User: How can a nanobody grip a surface where acidic side chains sit right beside greasy ones? The target is an SRPBCC domain-containing protein from Alphaproteobacteria.

Target: MTRRMQVDLSEPRDMVLVREFDAPRPLVWKCWSEPEHLAAWWGPDGMSNEVELDVRPGGVQVITMIAADGTRYPIRSVFLEVEVGRKLVGTLTVEDHPMEFHELFAAYAGGDSDGKMRLVMSVLFEDTEGGGTRVTVRQSFPAQSERDANMKMGAEQGWRESFVKLDRHLENLSA

Starting nanobody, numbered sequentially: EVQLVESGGGVVQPGGSLRLSCVASRISLSIDIMAWYRQTPGNQRDWLATITDDGILVYADSVKGRFTVSRDNAKNTVYLQMNSLRPEDTALYYCRDLRNHYWGQGTLVTVSS

The two are predicted to dock like this:
């Protein structure tokens, strides 16, 4: 199905996700670039979000995921590149996540990891034939061990769930 | 719905030991990540230990060497063995399913002479 998320781990330090959406590129971009929309679809099932968003080079994004028990998982990014409608590149850090996340991440990553996941994320938005959009997300980690730790923490399933929510959100906006 | 039920709390003298149990229903612990926390009055819950589905054990510095987490998947149970107990270990102890964010109701441990 064209809605299946593809995962490419062939580059050792990267997690690459490719997903097509049945919506025009400007609408998909809007869902990544406006705080009300980003808050509606980001994250695994069962999370709600508070979003602060300033989409420009040097601008800050804070997505705080909130679990059903009220536990807060703040994600902080600083944008490095913005090509309106086409590309976002930024840092992504989780320094303010609960300590048990850091301890578990460090255990999975091994070595001298401090458990504070850091990466650079790029998102590309491309038109498809038929008027849809292909989104490519690349998360680049400092080491393969940290990429693998992120996978063990459930990153693939979280993104699959998130993209299903984005599909629903886009369908609602297209009505 | 998922239920987590802690037991094994009680009163113990300093230097003593207790073993807490957390029995789960409506989930299989063999595929979950489970953790223990404790809470003193007026404070947030403090994370103590985690056991992953694939057997990795992680401990907070405050309890390393004194507390041990384990599981018995046949009984759908997670344990916290607490040794060399101190008065500052007095707290309400909770188990938690980290993936699904379920909490037990807690079991009270009192360490006093």
């Amino acid at each position: 199905m064209t809605r299946r998320m593809q995962v490419d781990l062939s580059e050792p330090r990267d997690m690459v996700l490719v997903r097509e959406f049945d919506a025009p590129r400007p609408l998909v971009w809007k869902c990544w670039s406006e705080p009300e929309h980003l808050a509606a679809w980001w994250g695994p099932d069962g999370m709600s979000n508070e979003v602060e968003l300033d989409v420009r080079p040097g601008g800050v994004q804070v997505i705080t995921m909130i679990a059903a028990d009220g536990t807060r998982y703040p994600i902080r990014s600083v944008f490095l590149e913005v090509e309106v409608g086409r590309k976002l590149v930024g840092t992504l850090t989780v320094e303010d996540h609960p300590m048990e996340f850091h301890e578990l991440f460090a255990a999975y990553a091994g070595g001298d990891s401090d458990g504070k996941m850091r990466l650079v994320m790029s998102v590309l938005f491309e038109d498809t034939e038929g008027g849809g959009t292909r989104v490519t997300v690349r998360q680049s980690f400092p080491a393969q061990s940290e990429r693998d730790a992120n996978m063990k923490m459930g990153a693939e399933q979280g993104w699959r769930e998130s993209f299903v929510k984005l599909d629903r959100h886009l369908e609602n906006l297209s009505a | 719905e998922v239920q987590l039920v802690e037991s094994g709390g009680g009163v113990v003298q300093p230097g003593g030991s207790l073993r807490l149990s957390c029995v789960a229903s409506r989930i299989s612990l063999s595929i979950d990540i489970m953790a223990w926390y404790r809470q003193t009055p007026g404070n947030q819950r403090d994370w103590l230990a985690t056991i992953t589905d694939d057997g990795i054990l992680v401990y907070a510095d405050s309890v390393k060497g004194r507390f041990t987490v384990s599981r018995d998947n046949a009984k759908n149970t997670v344990y916290l063995q607490m040794n060399s107990l101190r008065p500052e270990d007095t707290a309400l102890y909770y188990c938690r399913d980290l993936r699904n964010h379920y909490w037990g109701q807690g079991t009270l441990v009192t360490v006093s002479s």

Reply: It must cover nonpolar surface while giving the charges polar partners. All structures and binding changes here are computed predictions, not measurements. Initially, binder R96 forms salt bridges with target D69 and E100, while framework Y37, W47 and W103 also meet the acidic patch.

User: What about I to Y at position 33 and H to M at 101?

Reply: The candidate ranks far worse. Binder I33 lay against target L104, and H101 against target A67, D69 and Y73. Their replacements cannot be placed reliably.

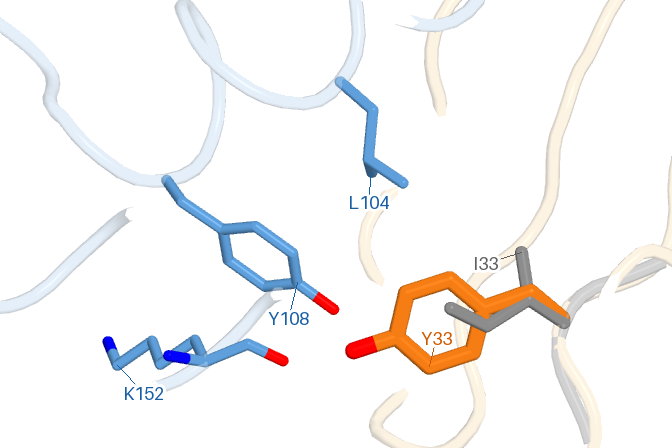
I to Y at position 33, overlaid near target L104 and Y108, with the old side chain gray, the new orange and target residues blue. In every panel, a dashed line is a polar contact in that particular model; the discussion ignores those that don't recur across predictions.

User: D to E at position 54, V to T at 58, R to F at 99 and N to R at 100?

Reply: Much worse, with an uncertain binding mode. Of these, only V58 had a substantial contact, with target E103.

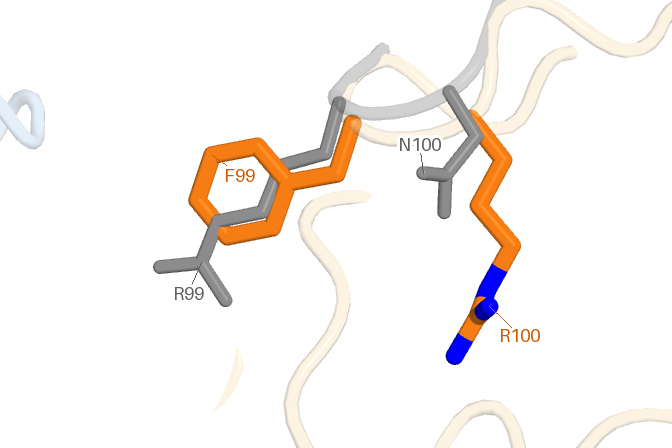
R to F at position 99 and N to R at 100, overlaid on the earlier pose.

User: I to W at position 56, V to Y at 58, R to N at 96 and H to L at 101?

Reply: This ranks far worse. No dependable structure emerges, but neutral asparagine cannot reproduce binder R96's salt bridges.

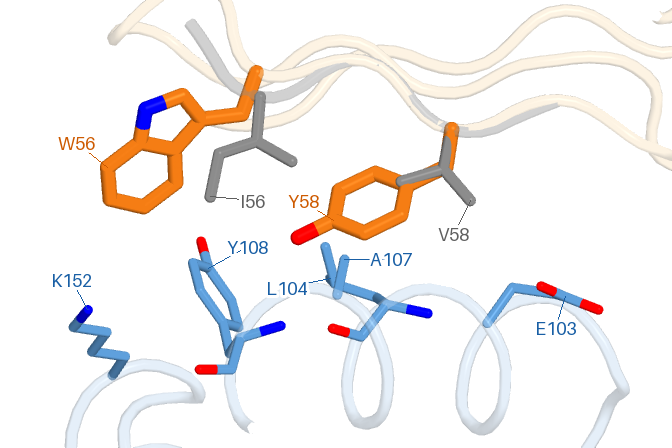
V to Y at position 58 and I to W at 56, overlaid near target E103 and Y108.

User: D to H at position 53, D to N at 54, I to T at 56 and R to S at 96?

Reply: Far worse again. Losing the arginine and shrinking I56, which rested on target Y108, may both matter, though the new geometry is unresolved.

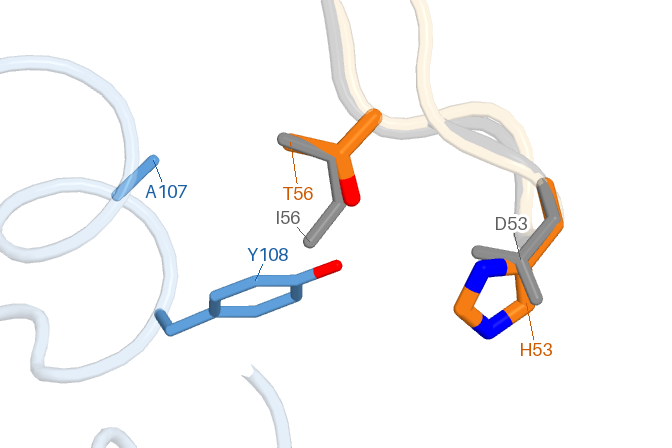
D to H at position 53 and I to T at 56, overlaid near target A107 and Y108.

User: I to Y at position 33, T to W at 52, R to H at 96 and H to R at 101?

Reply: It ranks worse. Binder I33 met target L104 and T52 grazed it, so larger rings might crowd that helix, but their placement is uncertain.

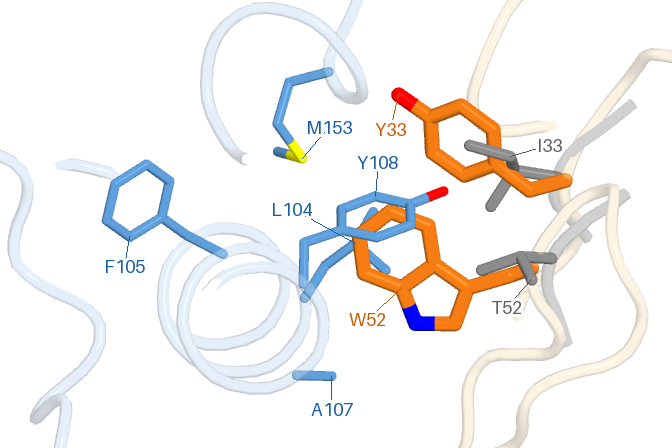
T to W at position 52 and I to Y at 33, overlaid near target L104 and Y108.

User: S to D at position 28, D to E at both 32 and 54, and V to T at 58?

Reply: The ranking is much worse, without a trustworthy complex. Threonine puts a hydroxyl where valine touched target E103, possibly spoiling the fit.

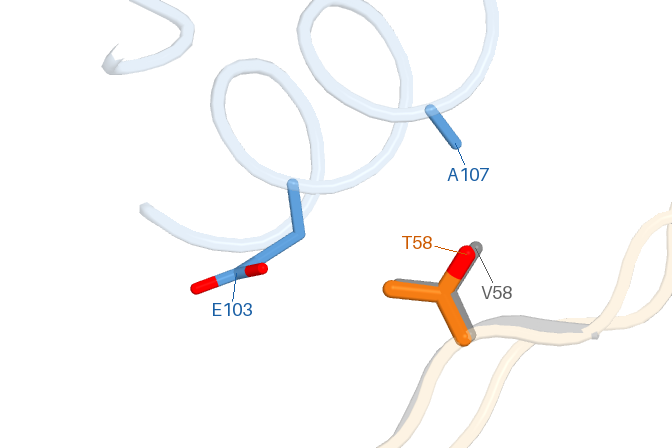
V to T at position 58, overlaid near target E103 and A107.

User: D to E at position 53, D to Q at 54, I to V at 56 and R to N at 96?

Reply: Far worse. The new contacts are unknown, but the arginine that paired with the acids and hydrogen-bonded to target T71 is gone.

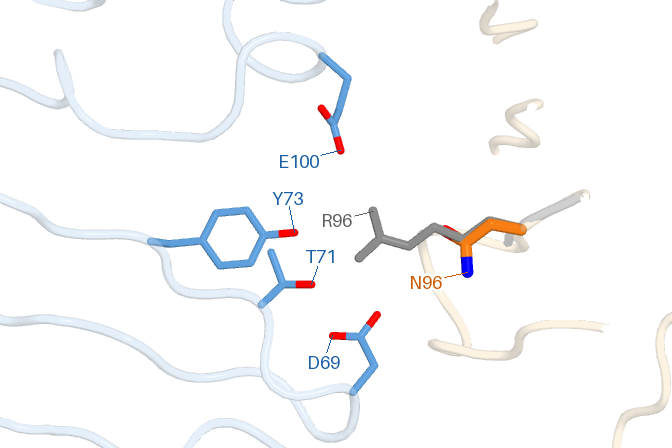
R to N at position 96, overlaid near target D69, T71 and E100.

User: I to V at position 33, T to N at 52, R to Y at 96 and H to N at 101?

Reply: This too ranks far worse, with no settled orientation. It alters side chains facing both target L104 and the D69 loop, so the cause is unclear.

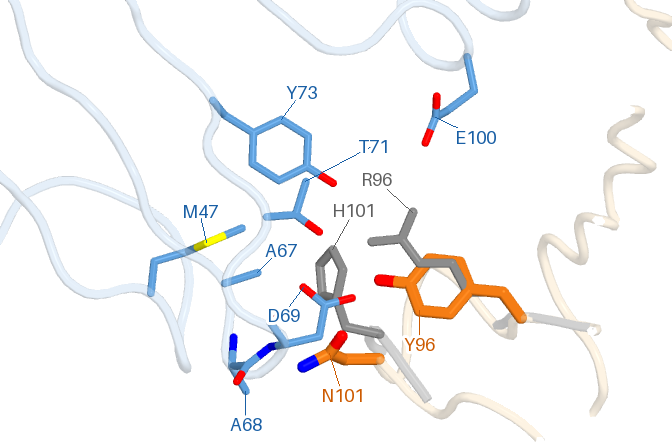
H to N at position 101 and R to Y at 96, overlaid near target D69 and Y73.

User: S to D at position 28, I to L at 56, V to I at 58 and R to F at 99?

Reply: It ranks far better, replacing the start as the working design. Binder L56 adds target A107 to its Y108 contact, and I58 reaches beyond target E103 to L104 and A107. Where R99 had no steady partner, F99 meets target F101, L104 and M153. Binder L98 also gains target F101, and binder H101 hydrogen-bonds to target Y73, while D28 stays free. Broader nonpolar burial probably helps, though no change is isolated, and F99 appeared in an earlier losing combination.

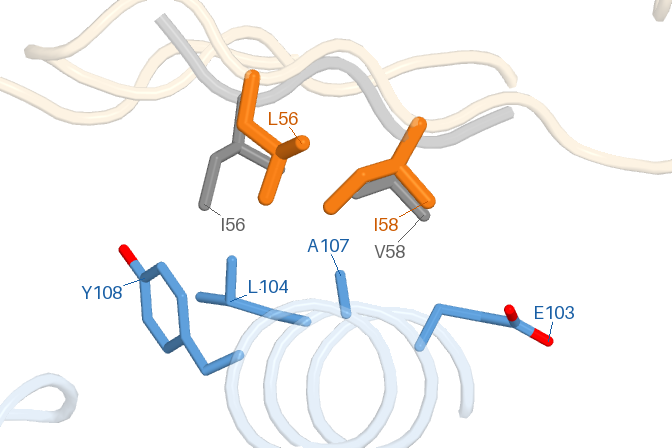
V to I at position 58 and I to L at 56, with target E103, L104, A107 and Y108.

User: S to A at position 30, I to S at 31, D to E at 32 and L to F at 98?

Reply: The candidate ranks better, and all four carry forward. Only position 98 engages the target, trading F101 for E100 and L104; binder F99 also leaves target F101. The new ring may cover the helix more fully.

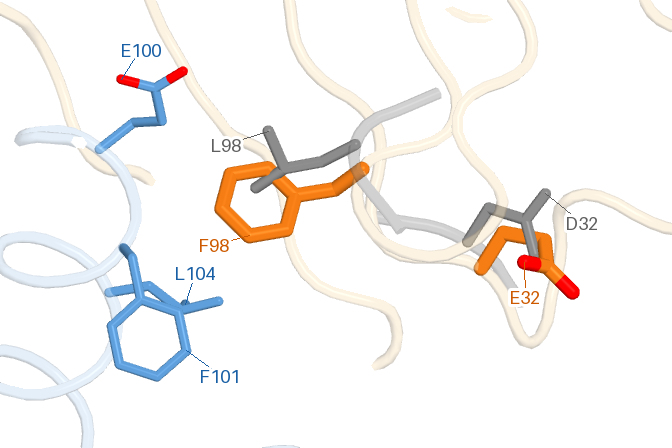
L to F at position 98 and D to E at 32, with target E100, F101 and L104.

User: T to K at position 52, D to E at 53, I to Y at 58 and F to L at 99?

Reply: Much worse than the working design. Binder T52, now against target Y108, and I58 both lined the helix. Larger replacements may not fit, though the arrangement is doubtful.

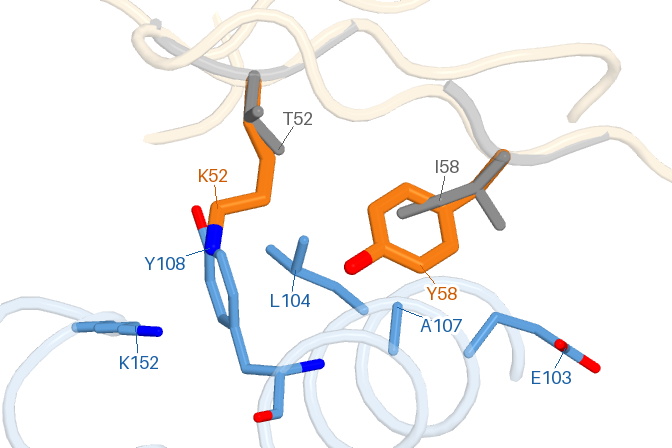
I to Y at position 58 and T to K at 52, overlaid near target A107 and Y108.

User: D to K at position 54, L to F at 56, F to L at 98 and F to M at 99?

Reply: It ranks far worse and cannot be positioned with confidence. Removing both rings that covered target L104 is a plausible cost.

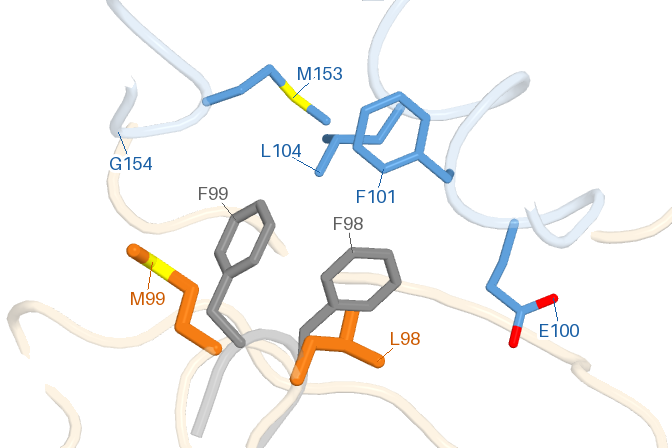
F to M at position 99 and F to L at 98, overlaid near target L104 and M153.

User: D to E at position 54 and N to K at 100?

Reply: This ranks better and becomes the working design. Neither position holds a steady contact before or after, so contacts don't explain it.

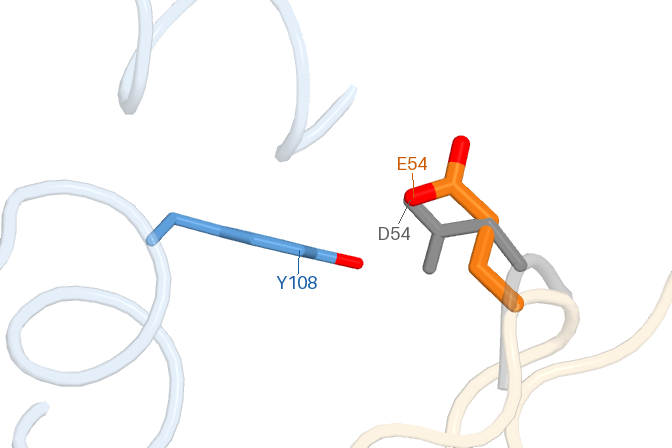
D to E at position 54, with target Y108.

User: D to N at position 53 and F to V at 99?

Reply: Far worse. Position 53 still skims target Y108, but V99 gives up target L104 and M153 for G154. Binder R96 loses target D69 and T71, and new bonds from binder R45 and E54 apparently don't compensate. Valine may be too short to span the nonpolar patch.

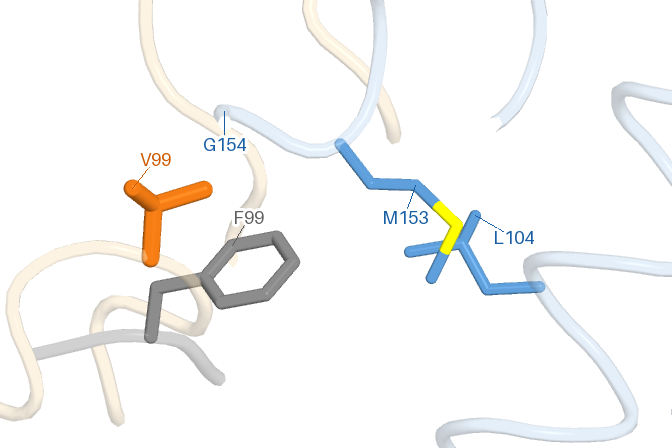
F to V at position 99, with target L104, M153 and G154.

User: D to I at position 53, R to H at 96, F to L at 99 and H to Y at 101?

Reply: The ranking is far worse. Binder H96 merely brushes target E100, without arginine's salt bridges, and L99 loses target L104. Binder Y101 shifts from target A67 and D69 toward P44 and M47. Both polar and nonpolar anchors seem to suffer, despite new bonds elsewhere.

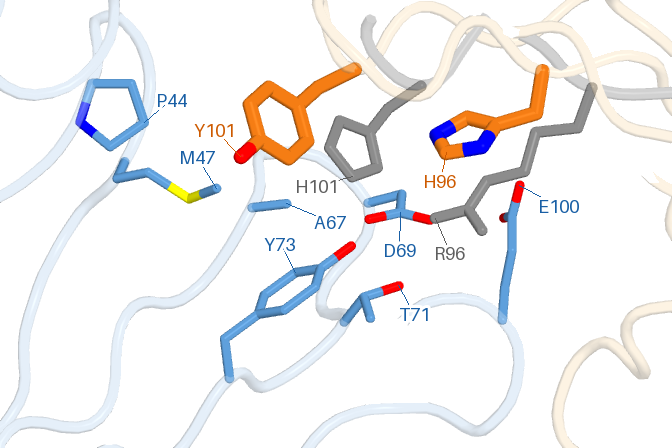
H to Y at position 101 and R to H at 96, with target M47, D69 and E100.

User: I to L at position 58 and F to Y at 98?

Reply: It ranks much worse. Both positions keep their partners, but binder T52 and L56 lose target Y108. Altered branching or the added hydroxyl may shift the fit along the helix.

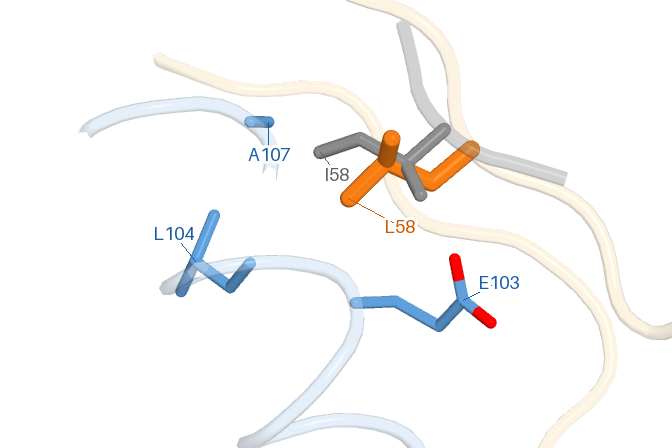
I to L at position 58, with target E103, L104 and A107.

User: T to W at position 52 and R to I at 96?

Reply: Far worse, with no reliable geometry. Isoleucine cannot pair with the acids, and tryptophan may crowd target Y108, where threonine fitted.

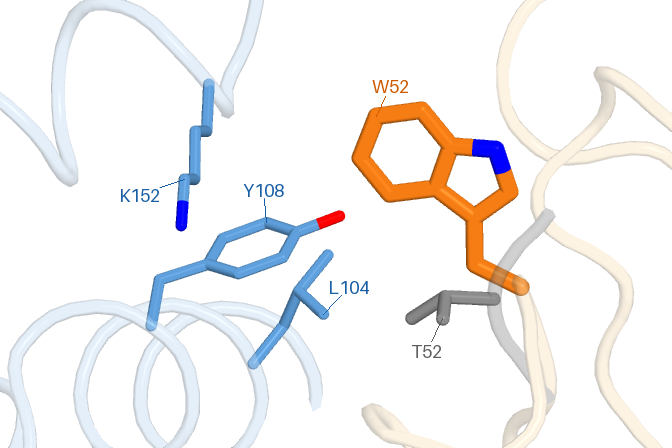
T to W at position 52, overlaid near target L104 and Y108.

User: D to E at position 53, L to M at 56, F to L at 99 and H to R at 101?

Reply: This ranks worse. Binder E53 gains a hydrogen bond to target Y108, but M56 loses that ring and L99 loses target L104. Binder R101 moves to target M47, while R96 releases target T71 and E100. The losses appear to outweigh the gains.

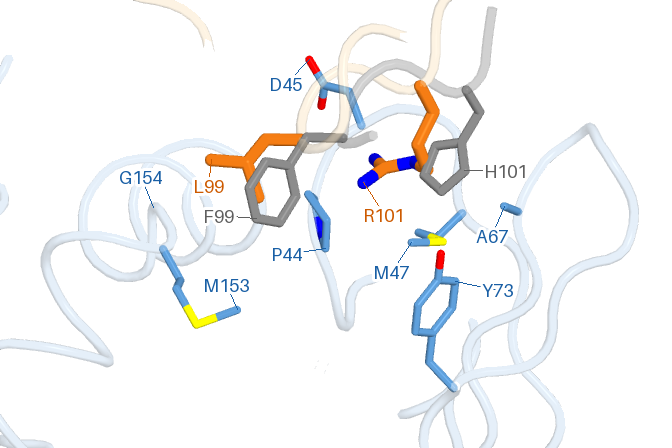
H to R at position 101 and F to L at 99, with target M47, Y73 and M153.

User: Which design comes out best?

Reply: The working design that gained E54 and K100, which ranks far better than the start and has a confidently predicted interface: EVQLVESGGGVVQPGGSLRLSCVASRIDLASEIMAWYRQTPGNQRDWLATITDEGLLIYADSVKGRFTVSRDNAKNTVYLQMNSLRPEDTALYYCRDFFKHYWGQGTLVTVSS

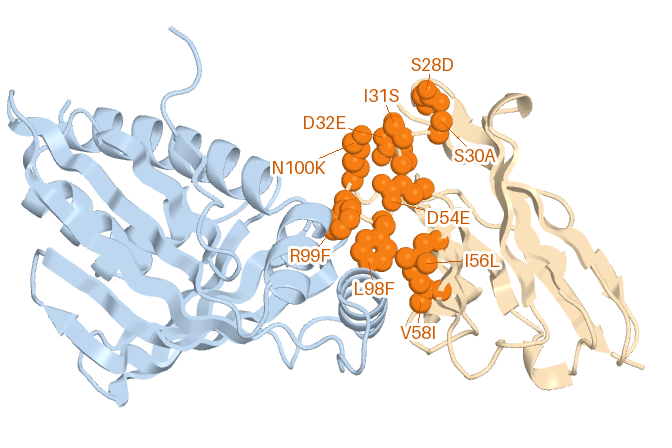
The whole complex, target pale blue and binder pale orange, with side chains changed from the start as orange spheres.

User: What does this target want from a binder?

Reply: At the acidic patch, the predictions favor binder R96 bridging target D69 and E100, supported by hydrogen bonds from binder Y37, H101 and W103 and packing from W47. Along the target helix bearing L104, A107 and Y108, they favor moderately sized binder side chains (I33, T52, L56 and I58) plus phenylalanines at 98 and 99, the latter reaching target M153.

They disfavor replacing R96 or H101, shrinking F99, or adding bulky rings at 33, 52, 56 or 58. Because changes always come in groups, these preferences for single positions remain inferences.